# Reading a minibinder's interface with a thioredoxin family protein

Our starting design is a 74-residue minibinder with three helices, set against a thioredoxin family protein from Anaerobiospirillum, possibly a single domain of it.

Target: MVFTGLEQSLVGGVDERACSLDENAPLATVDAADEEMTEQEAASISSILVIGNGCRLCHELYRETLQATSMLGIACDVKHVTDVHEAKQYNITRNPALMVNGVVLCAALRLRSNDLAKLMTAFVKHGKIMC

Starting design: NNSEEEARRAGSEAEEFFREYAEIMIDKYADLIREGDLTEEELEEIIEQLAANFPEHQRRIFRRFFREALRRQQ

Predicted complex (target, then binder):
């Protein structure tokens, strides 16, 4: 006979300190920005490329970009372009580069996920400027 | 008329975006130059590549904000 009488989603009364899993989760929204990306805005991002030659900064930008898209609720996959022939077609001056919807948002930088989230949010909200 | 107001509003939004864009990125580029990992000539190339993302009439505005932000870091 099983045990469902304990609806212990919490483990003990002190679990409110441990139950705040969102304090450690990178999936928490970016509250400091206050410029919230809407579901429609997140869906407007249809292409995300991290382009480079496979150096350490390229991999770091890729990882930080993955985290930023998760923070923003963007469903678009992040493609890590490391093949030199494929990367050449994007005419990138310096590695690594982040390209969103065909627009180079940064180059020769590894931004942290918080900065990337701000950058992508600004891009989506002001994208008409670039078209 | 509406066309003048729309142009004025679009210009103001562009300046707001370029300022925010430059502020997010400029500290990082300044750090790279300070550490010797990027030269000023290389940064000029990067600025031109980023400016190419924008319609030609806005590229001068973008370059101005970005370079001014960089000077403030130096």

All the structures and binding effects we discuss are computed predictions, not measurements.

The binder's first helix lies along the target's Leu105, Leu109, Leu119 and Ile129. Its second covers the strand at target Val103 and Val104 and reaches the loop bearing Thr93 and Arg94. Each variant is compared with the baseline, the best design so far.

## 1. Ala14Ser and Lys28Val

In the binder's first helix, Ala14 touches target Ile129, while Lys28 lies against target Leu109 and Leu111 and forms a salt bridge with Asp115. Is this variant a stronger or weaker binder than the baseline?

Prediction: Weaker.

No reliable placement emerges, so we cannot read new contacts. Valine's poor fit to helices or serine's polarity might contribute, but the swaps cannot be separated.

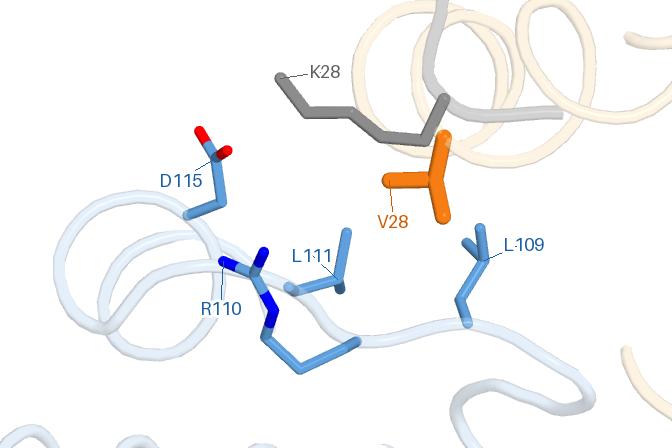
Lys28Val, overlaid on the earlier pose near target Leu109, Leu111 and Asp115, with the old side chain gray, the new one orange and target residues blue. Each close-up shows one of several predicted models, with close polar atoms joined by dashes; the text counts only contacts that most of the models share.

## 2. Glu45Pro

Glu45, in the binder's second helix, only grazes target Thr93. Would proline disrupt binding?

Prediction: No, binding looks undisturbed.

Pro45 rests against Thr93. Proline usually strains a helix, yet no net cost shows here. The baseline stays.

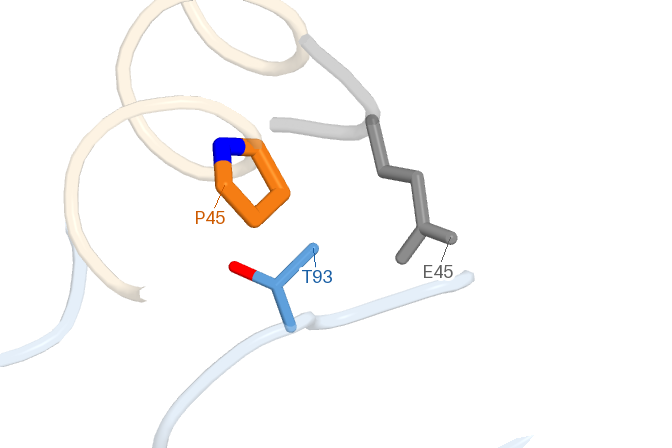
Glu45Pro beside target Thr93.

## 3. Tyr21Met and Lys28Gln

Binder Tyr21 touches target Leu105 and Leu119 and hydrogen-bonds to the Leu105 backbone. Lys28 still pairs with target Asp115. Is binding worse or better with both replaced?

Prediction: Much better, and both swaps enter the baseline.

Met21 keeps contact with Leu105 and Gln28 with Leu109, though the hydrogen bond and salt bridge disappear. Perhaps flexible methionine settles onto this nonpolar surface more easily than a rigid ring, but neither swap can take sole credit.

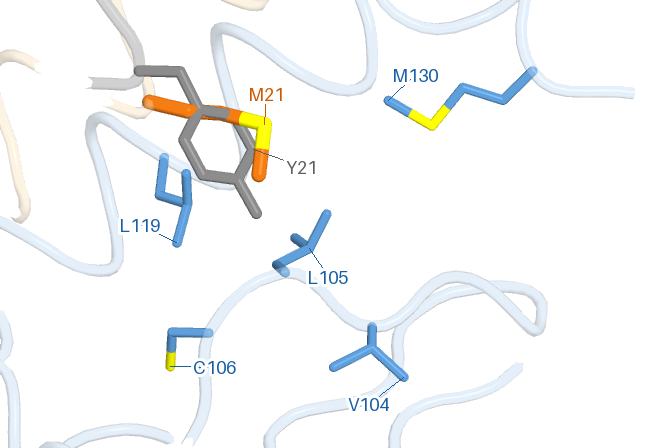
Tyr21Met among target Val104, Leu105, Cys106, Leu119 and Met130.

## 4. Ile24His

Ile24, in the binder's first helix, nestles among target Leu111, Asp115, Lys118 and Leu119. Could you kindly tell me whether histidine improves affinity?

Prediction: No, affinity drops sharply.

The variant finds no dependable pose. A polar ring probably fits badly where an aliphatic side chain meets the two leucines.

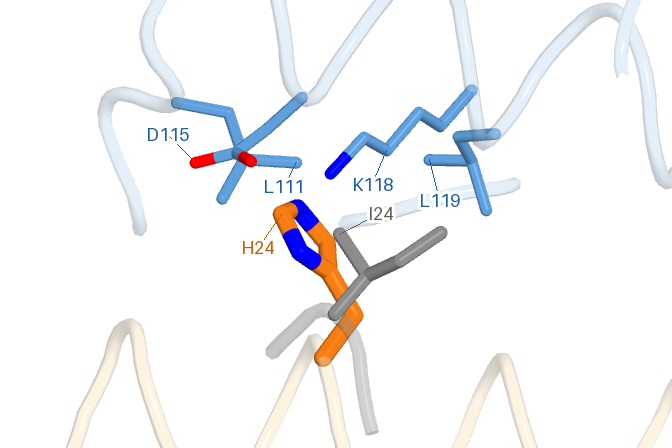
Ile24His, overlaid on the earlier pose, with target Leu111, Asp115, Lys118 and Leu119.

## 5. Glu15Arg and Gln49Glu

Binder Glu15 has no lasting target contact. Gln49, in the second helix, touches target Ile92 and Thr93 and hydrogen-bonds to Thr93 and the Arg94 backbone. Is binding lost with these swaps?

Prediction: No, it is gained, and we carry both forward.

Glu49 keeps a hydrogen bond to Thr93 and forms a salt bridge with Arg94, while binder Glu42 loses its own. Arg15 makes no lasting contact. The new charge pairing is a plausible explanation, though it is not tested alone.

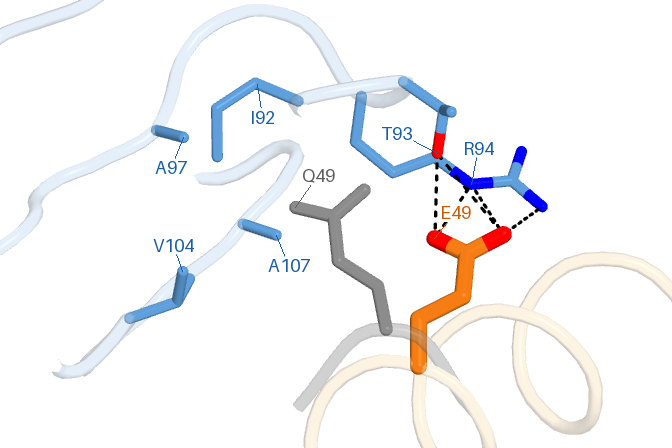
Gln49Glu beside target Ile92, Thr93 and Arg94.

## 6. Tyr29His and Asn53Gln

Binder Tyr29 lies on target Leu109 and hydrogen-bonds to the Ala107 backbone. Asn53 touches target Val103 and Val104, bonding to the latter's backbone. Does this pair make a stronger or weaker binder?

Prediction: Far weaker.

The binder shifts. Gln53 retains asparagine's contacts, whereas His29 bonds to the backbone of target Arg110 instead of Ala107. Losing tyrosine's reach may matter, but so may the longer side chain at 53.

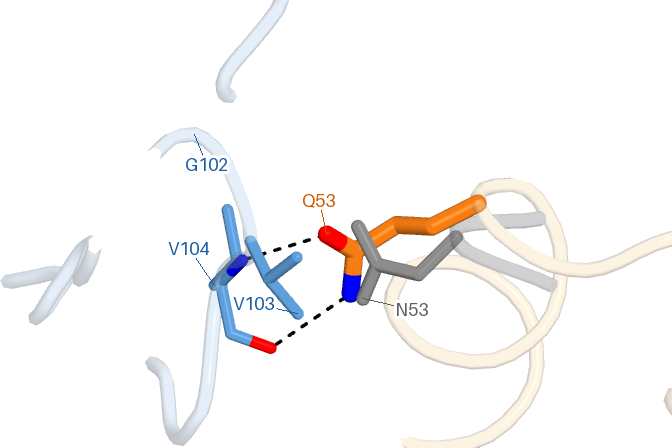
Asn53Gln against target Gly102, Val103 and Val104.

## 7. Glu20Tyr and Tyr29Ile

In the binder's first helix, Glu20 touches target Ala122, and Tyr29 bonds to the target's Ala107 backbone. Would these swaps disrupt binding?

Prediction: Yes, severely.

Tyr20 adds contact with target Val30, and Ile29 still touches Leu109 but has no hydroxyl to offer Ala107. The pose moves, breaking the salt bridge from binder Glu49 to target Arg94. Either swap could be responsible.

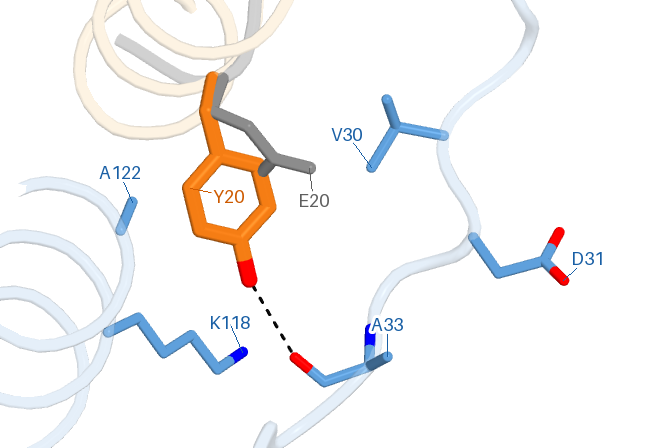
Glu20Tyr near target Val30, Lys118 and Ala122, with the old binder overlaid on the new pose.

## 8. Glu68Arg

Glu68 sits in the binder's third helix, without steady target contact. Is binding worse or better with its charge reversed?

Prediction: Neither; it is essentially unchanged.

Arg68 also stays clear of the target, which probably explains the indifference. We keep glutamate.

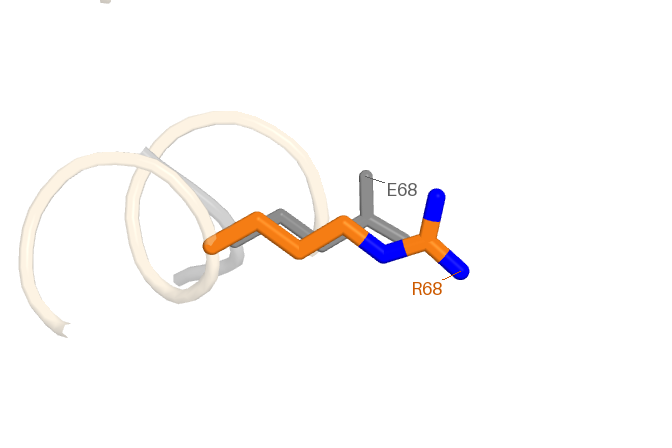
Glu68Arg, with no target residue near enough to draw.

## 9. Ala14Asp and Phe54Val

Binder Ala14 touches target Ile129, and Phe54, in the loop after the second helix, rests on target Met130. Would you say these swaps improve affinity?

Prediction: No, affinity falls steeply.

Asp14 puts a charge against nonpolar Ile129, and Val54 hardly reaches Met130. Binder Glu13 also loses its hydrogen bond to target His126. Both swaps plausibly spoil the packing at this end.

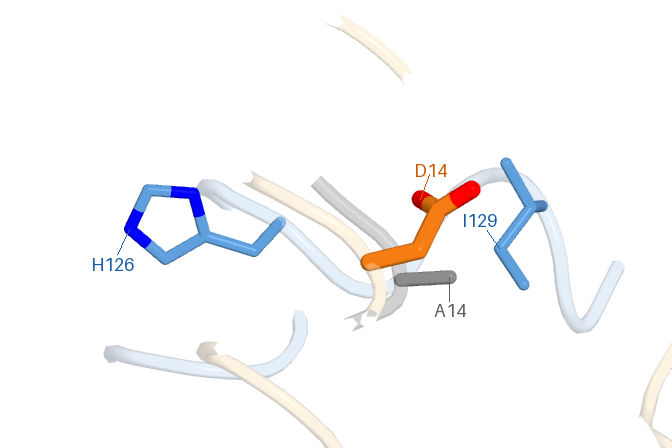
Ala14Asp beside target His126 and Ile129.

## 10. Phe17Leu and Tyr29Val

Binder Phe17 spreads across target Ala122, Phe123, His126, Gly127 and Met130. Tyr29 meets target Ala107 and Leu109. Is binding lost when both rings go?

Prediction: Yes, it declines greatly.

Leu17 touches only Ala122. Val29 keeps Leu109 but cannot bond to Ala107, and the salt bridge from binder Glu49 is lost. This variant alone cannot tell us which ring matters.

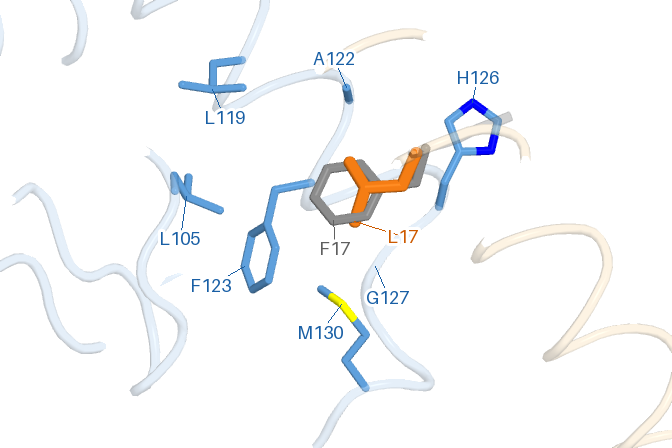
Phe17Leu among target Ala122, Phe123, His126, Gly127 and Met130.

## 11. Leu32Gln

Leu32, toward the end of the binder's first helix, just brushes target Ala108 and Leu109. Does glutamine make a stronger or weaker binder?

Prediction: Stronger, and Gln32 joins the baseline.

It lies against target Leu109 and Arg110 and hydrogen-bonds to the backbones of Ala108 and Arg110. Its amide probably satisfies exposed loop backbone groups, which leucine's side chain cannot do.

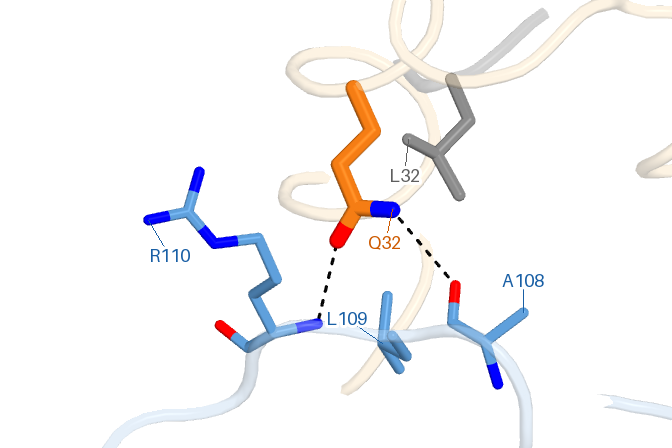
Leu32Gln at the target loop of Ala108, Leu109 and Arg110.

## 12. Met25Gln

Met25, in the binder's first helix, sits against target Cys106, Leu109 and Leu119. Would glutamine here disrupt binding?

Prediction: Yes, badly.

Gln25 gains a hydrogen bond to the target's Leu105 backbone but loses Leu119, and the binder shifts. In these greasy surroundings, the bond probably cannot repay the cost of burying an amide.

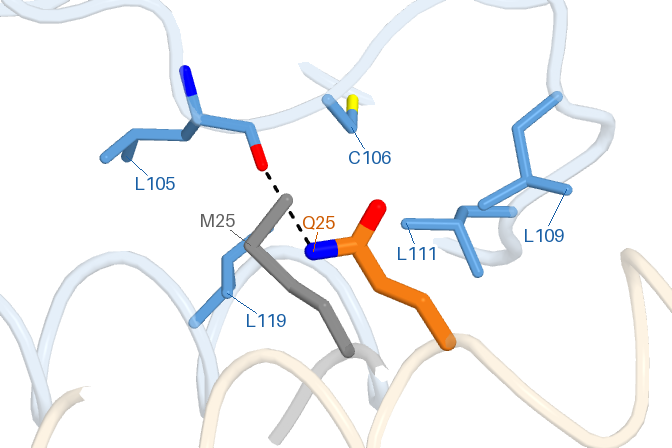
Met25Gln among target Leu105, Cys106, Leu109, Leu111 and Leu119.

## 13. Glu13Tyr and Gln58Asp

Binder Glu13 hydrogen-bonds to target His126 and touches Ile129, which Gln58 skims from the binder's third helix. Is binding worse or better with these swaps?

Prediction: Worse.

Tyr13 touches both target residues without the hydrogen bond, and Asp58 has no steady contact. The pose shifts, and binder Phe17 and Phe54 leave target Met130. The missing bond may contribute, although its effect is not isolated.

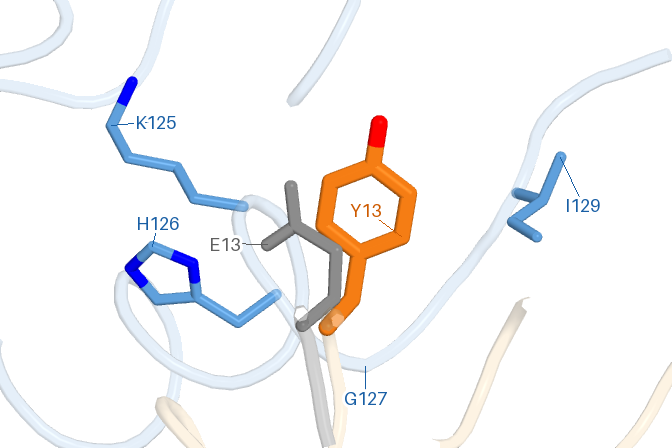
Glu13Tyr near target Lys125, His126 and Ile129.

## 14. Glu68Arg

Binder Glu68 still has no steady target contact. Can you tell me whether arginine improves affinity now that the baseline carries Gln32?

Prediction: No, affinity is steady.

Arg68 again finds no target partner. Binder Glu13 loses contact with target Ile129, and Phe17 with Met130, at no evident cost. The baseline stands.

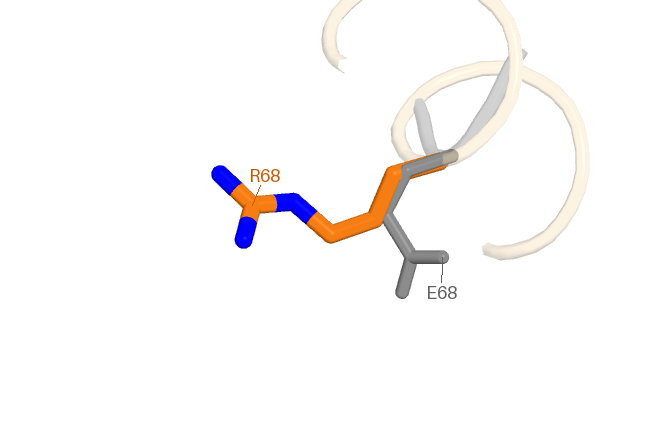
Glu68Arg, too far from the target for any of its residues to appear.

## 15. Ala10Glu and Arg19Tyr

In the binder's first helix, Ala10 touches target Ile129, while Arg19 has no regular target partner. Is binding lost with this pair?

Prediction: Yes, it declines.

Glu10 stays on Ile129 and Tyr19 reaches target Leu27, but the pose moves and binder Glu13 slips off Ile129. A charge beside isoleucine may be unwelcome, though the contacts do not settle the cause.

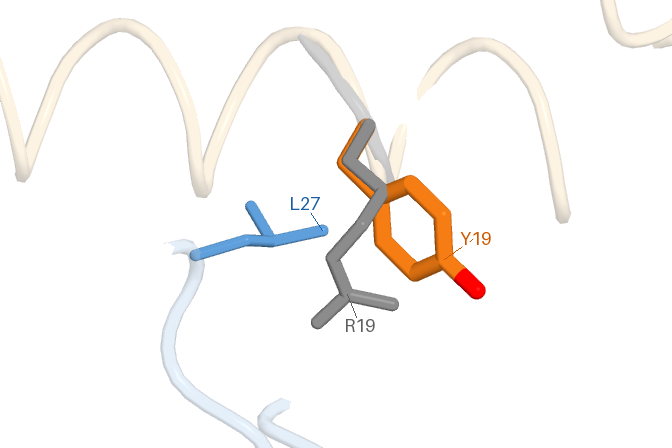
Arg19Tyr near target Leu27, with the old binder overlaid on the new pose.

## 16. Glu13Asp and Ala14Ser

Binder Glu13 bonds to target His126 and touches Ile129, while Ala14 lightly brushes both. Is this variant stronger or weaker than the baseline?

Prediction: Weaker.

Asp13 touches His126 without a hydrogen bond, Ser14 meets Ile129, and the binder shifts. Aspartate may be too short, and both new residues favor helices less than those they replace.

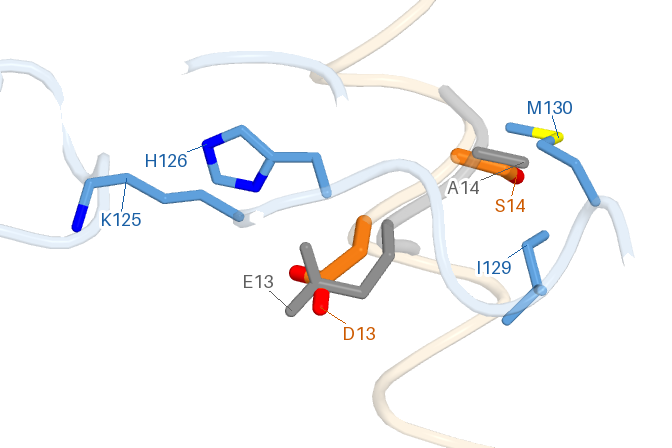
Glu13Asp and Ala14Ser beside target Lys125, His126, Ile129 and Met130.

## 17. Phe17Leu

Binder Phe17 covers target Ala122, Phe123, His126, Gly127 and Met130. Would leucine, introduced alone, disrupt binding?

Prediction: No, binding looks undisturbed, and the baseline stays.

Leu17 retains only Ala122, so the ring's wider contacts seem dispensable. That points to Tyr29Val as the likelier cause of the predicted loss in variant 10, though the baseline then lacked Gln32.

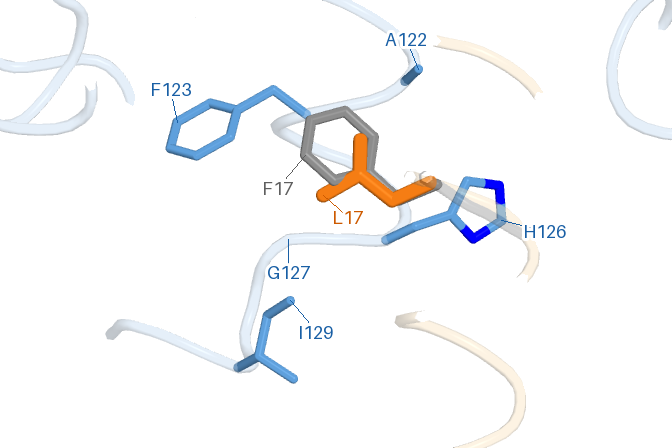
Phe17Leu near target Ala122, Phe123 and His126, with the old binder overlaid on the new pose.

## What this target wants

The best design is variant 11, carrying Glu15Arg, Tyr21Met, Lys28Gln, Leu32Gln and Gln49Glu. It is predicted to bind far better than the starting design, with a confidently modelled interface.

Final design: NNSEEEARRAGSEAREFFREMAEIMIDQYADQIREGDLTEEELEEIIEELAANFPEHQRRIFRRFFREALRRQQ

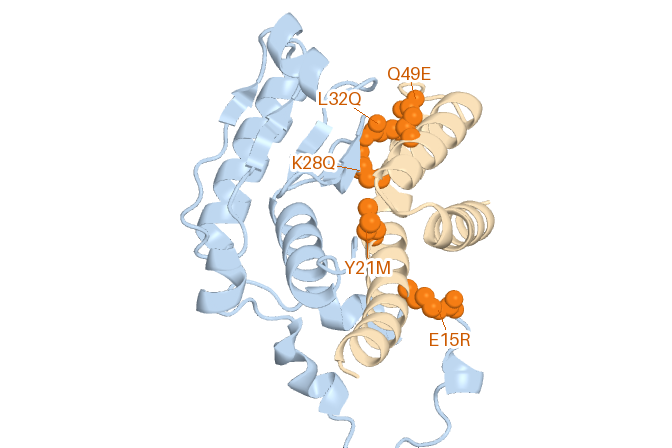
The final complex, with the target pale blue, the binder pale orange and the side chains changed from the start as orange spheres.

The predictions favor a nonpolar center on the binder's first helix, with Met21, Ile24 and Met25 covering the target's Leu105, Cys106, Leu109 and Leu119. Ile24 and Met25 have the clearest support, since a polar swap at either is very costly on its own. Met21 is favored together with neutral Gln28.

Around that center, they favor polar groups that reach a partner. Binder Gln32 bonds to the target backbone at Ala108 and Arg110, Tyr29 to the Ala107 backbone, Glu13 to His126, and Glu49 to Thr93 and Arg94. Only Gln32 is tested alone, but every variant replacing Tyr29 fares much worse. Binder Leu50, Asn53 and Phe54 complete the modelled interface at target Val103, Val104, Cys106 and Met130. Position 17 tolerates leucine, and position 68 accepts either charge.

The predictions argue against polar side chains at binder positions 24 and 25 and, more tentatively, against replacing Tyr29, shrinking Phe54, or putting polar groups in place of Ala10 and Ala14 beside target Ile129.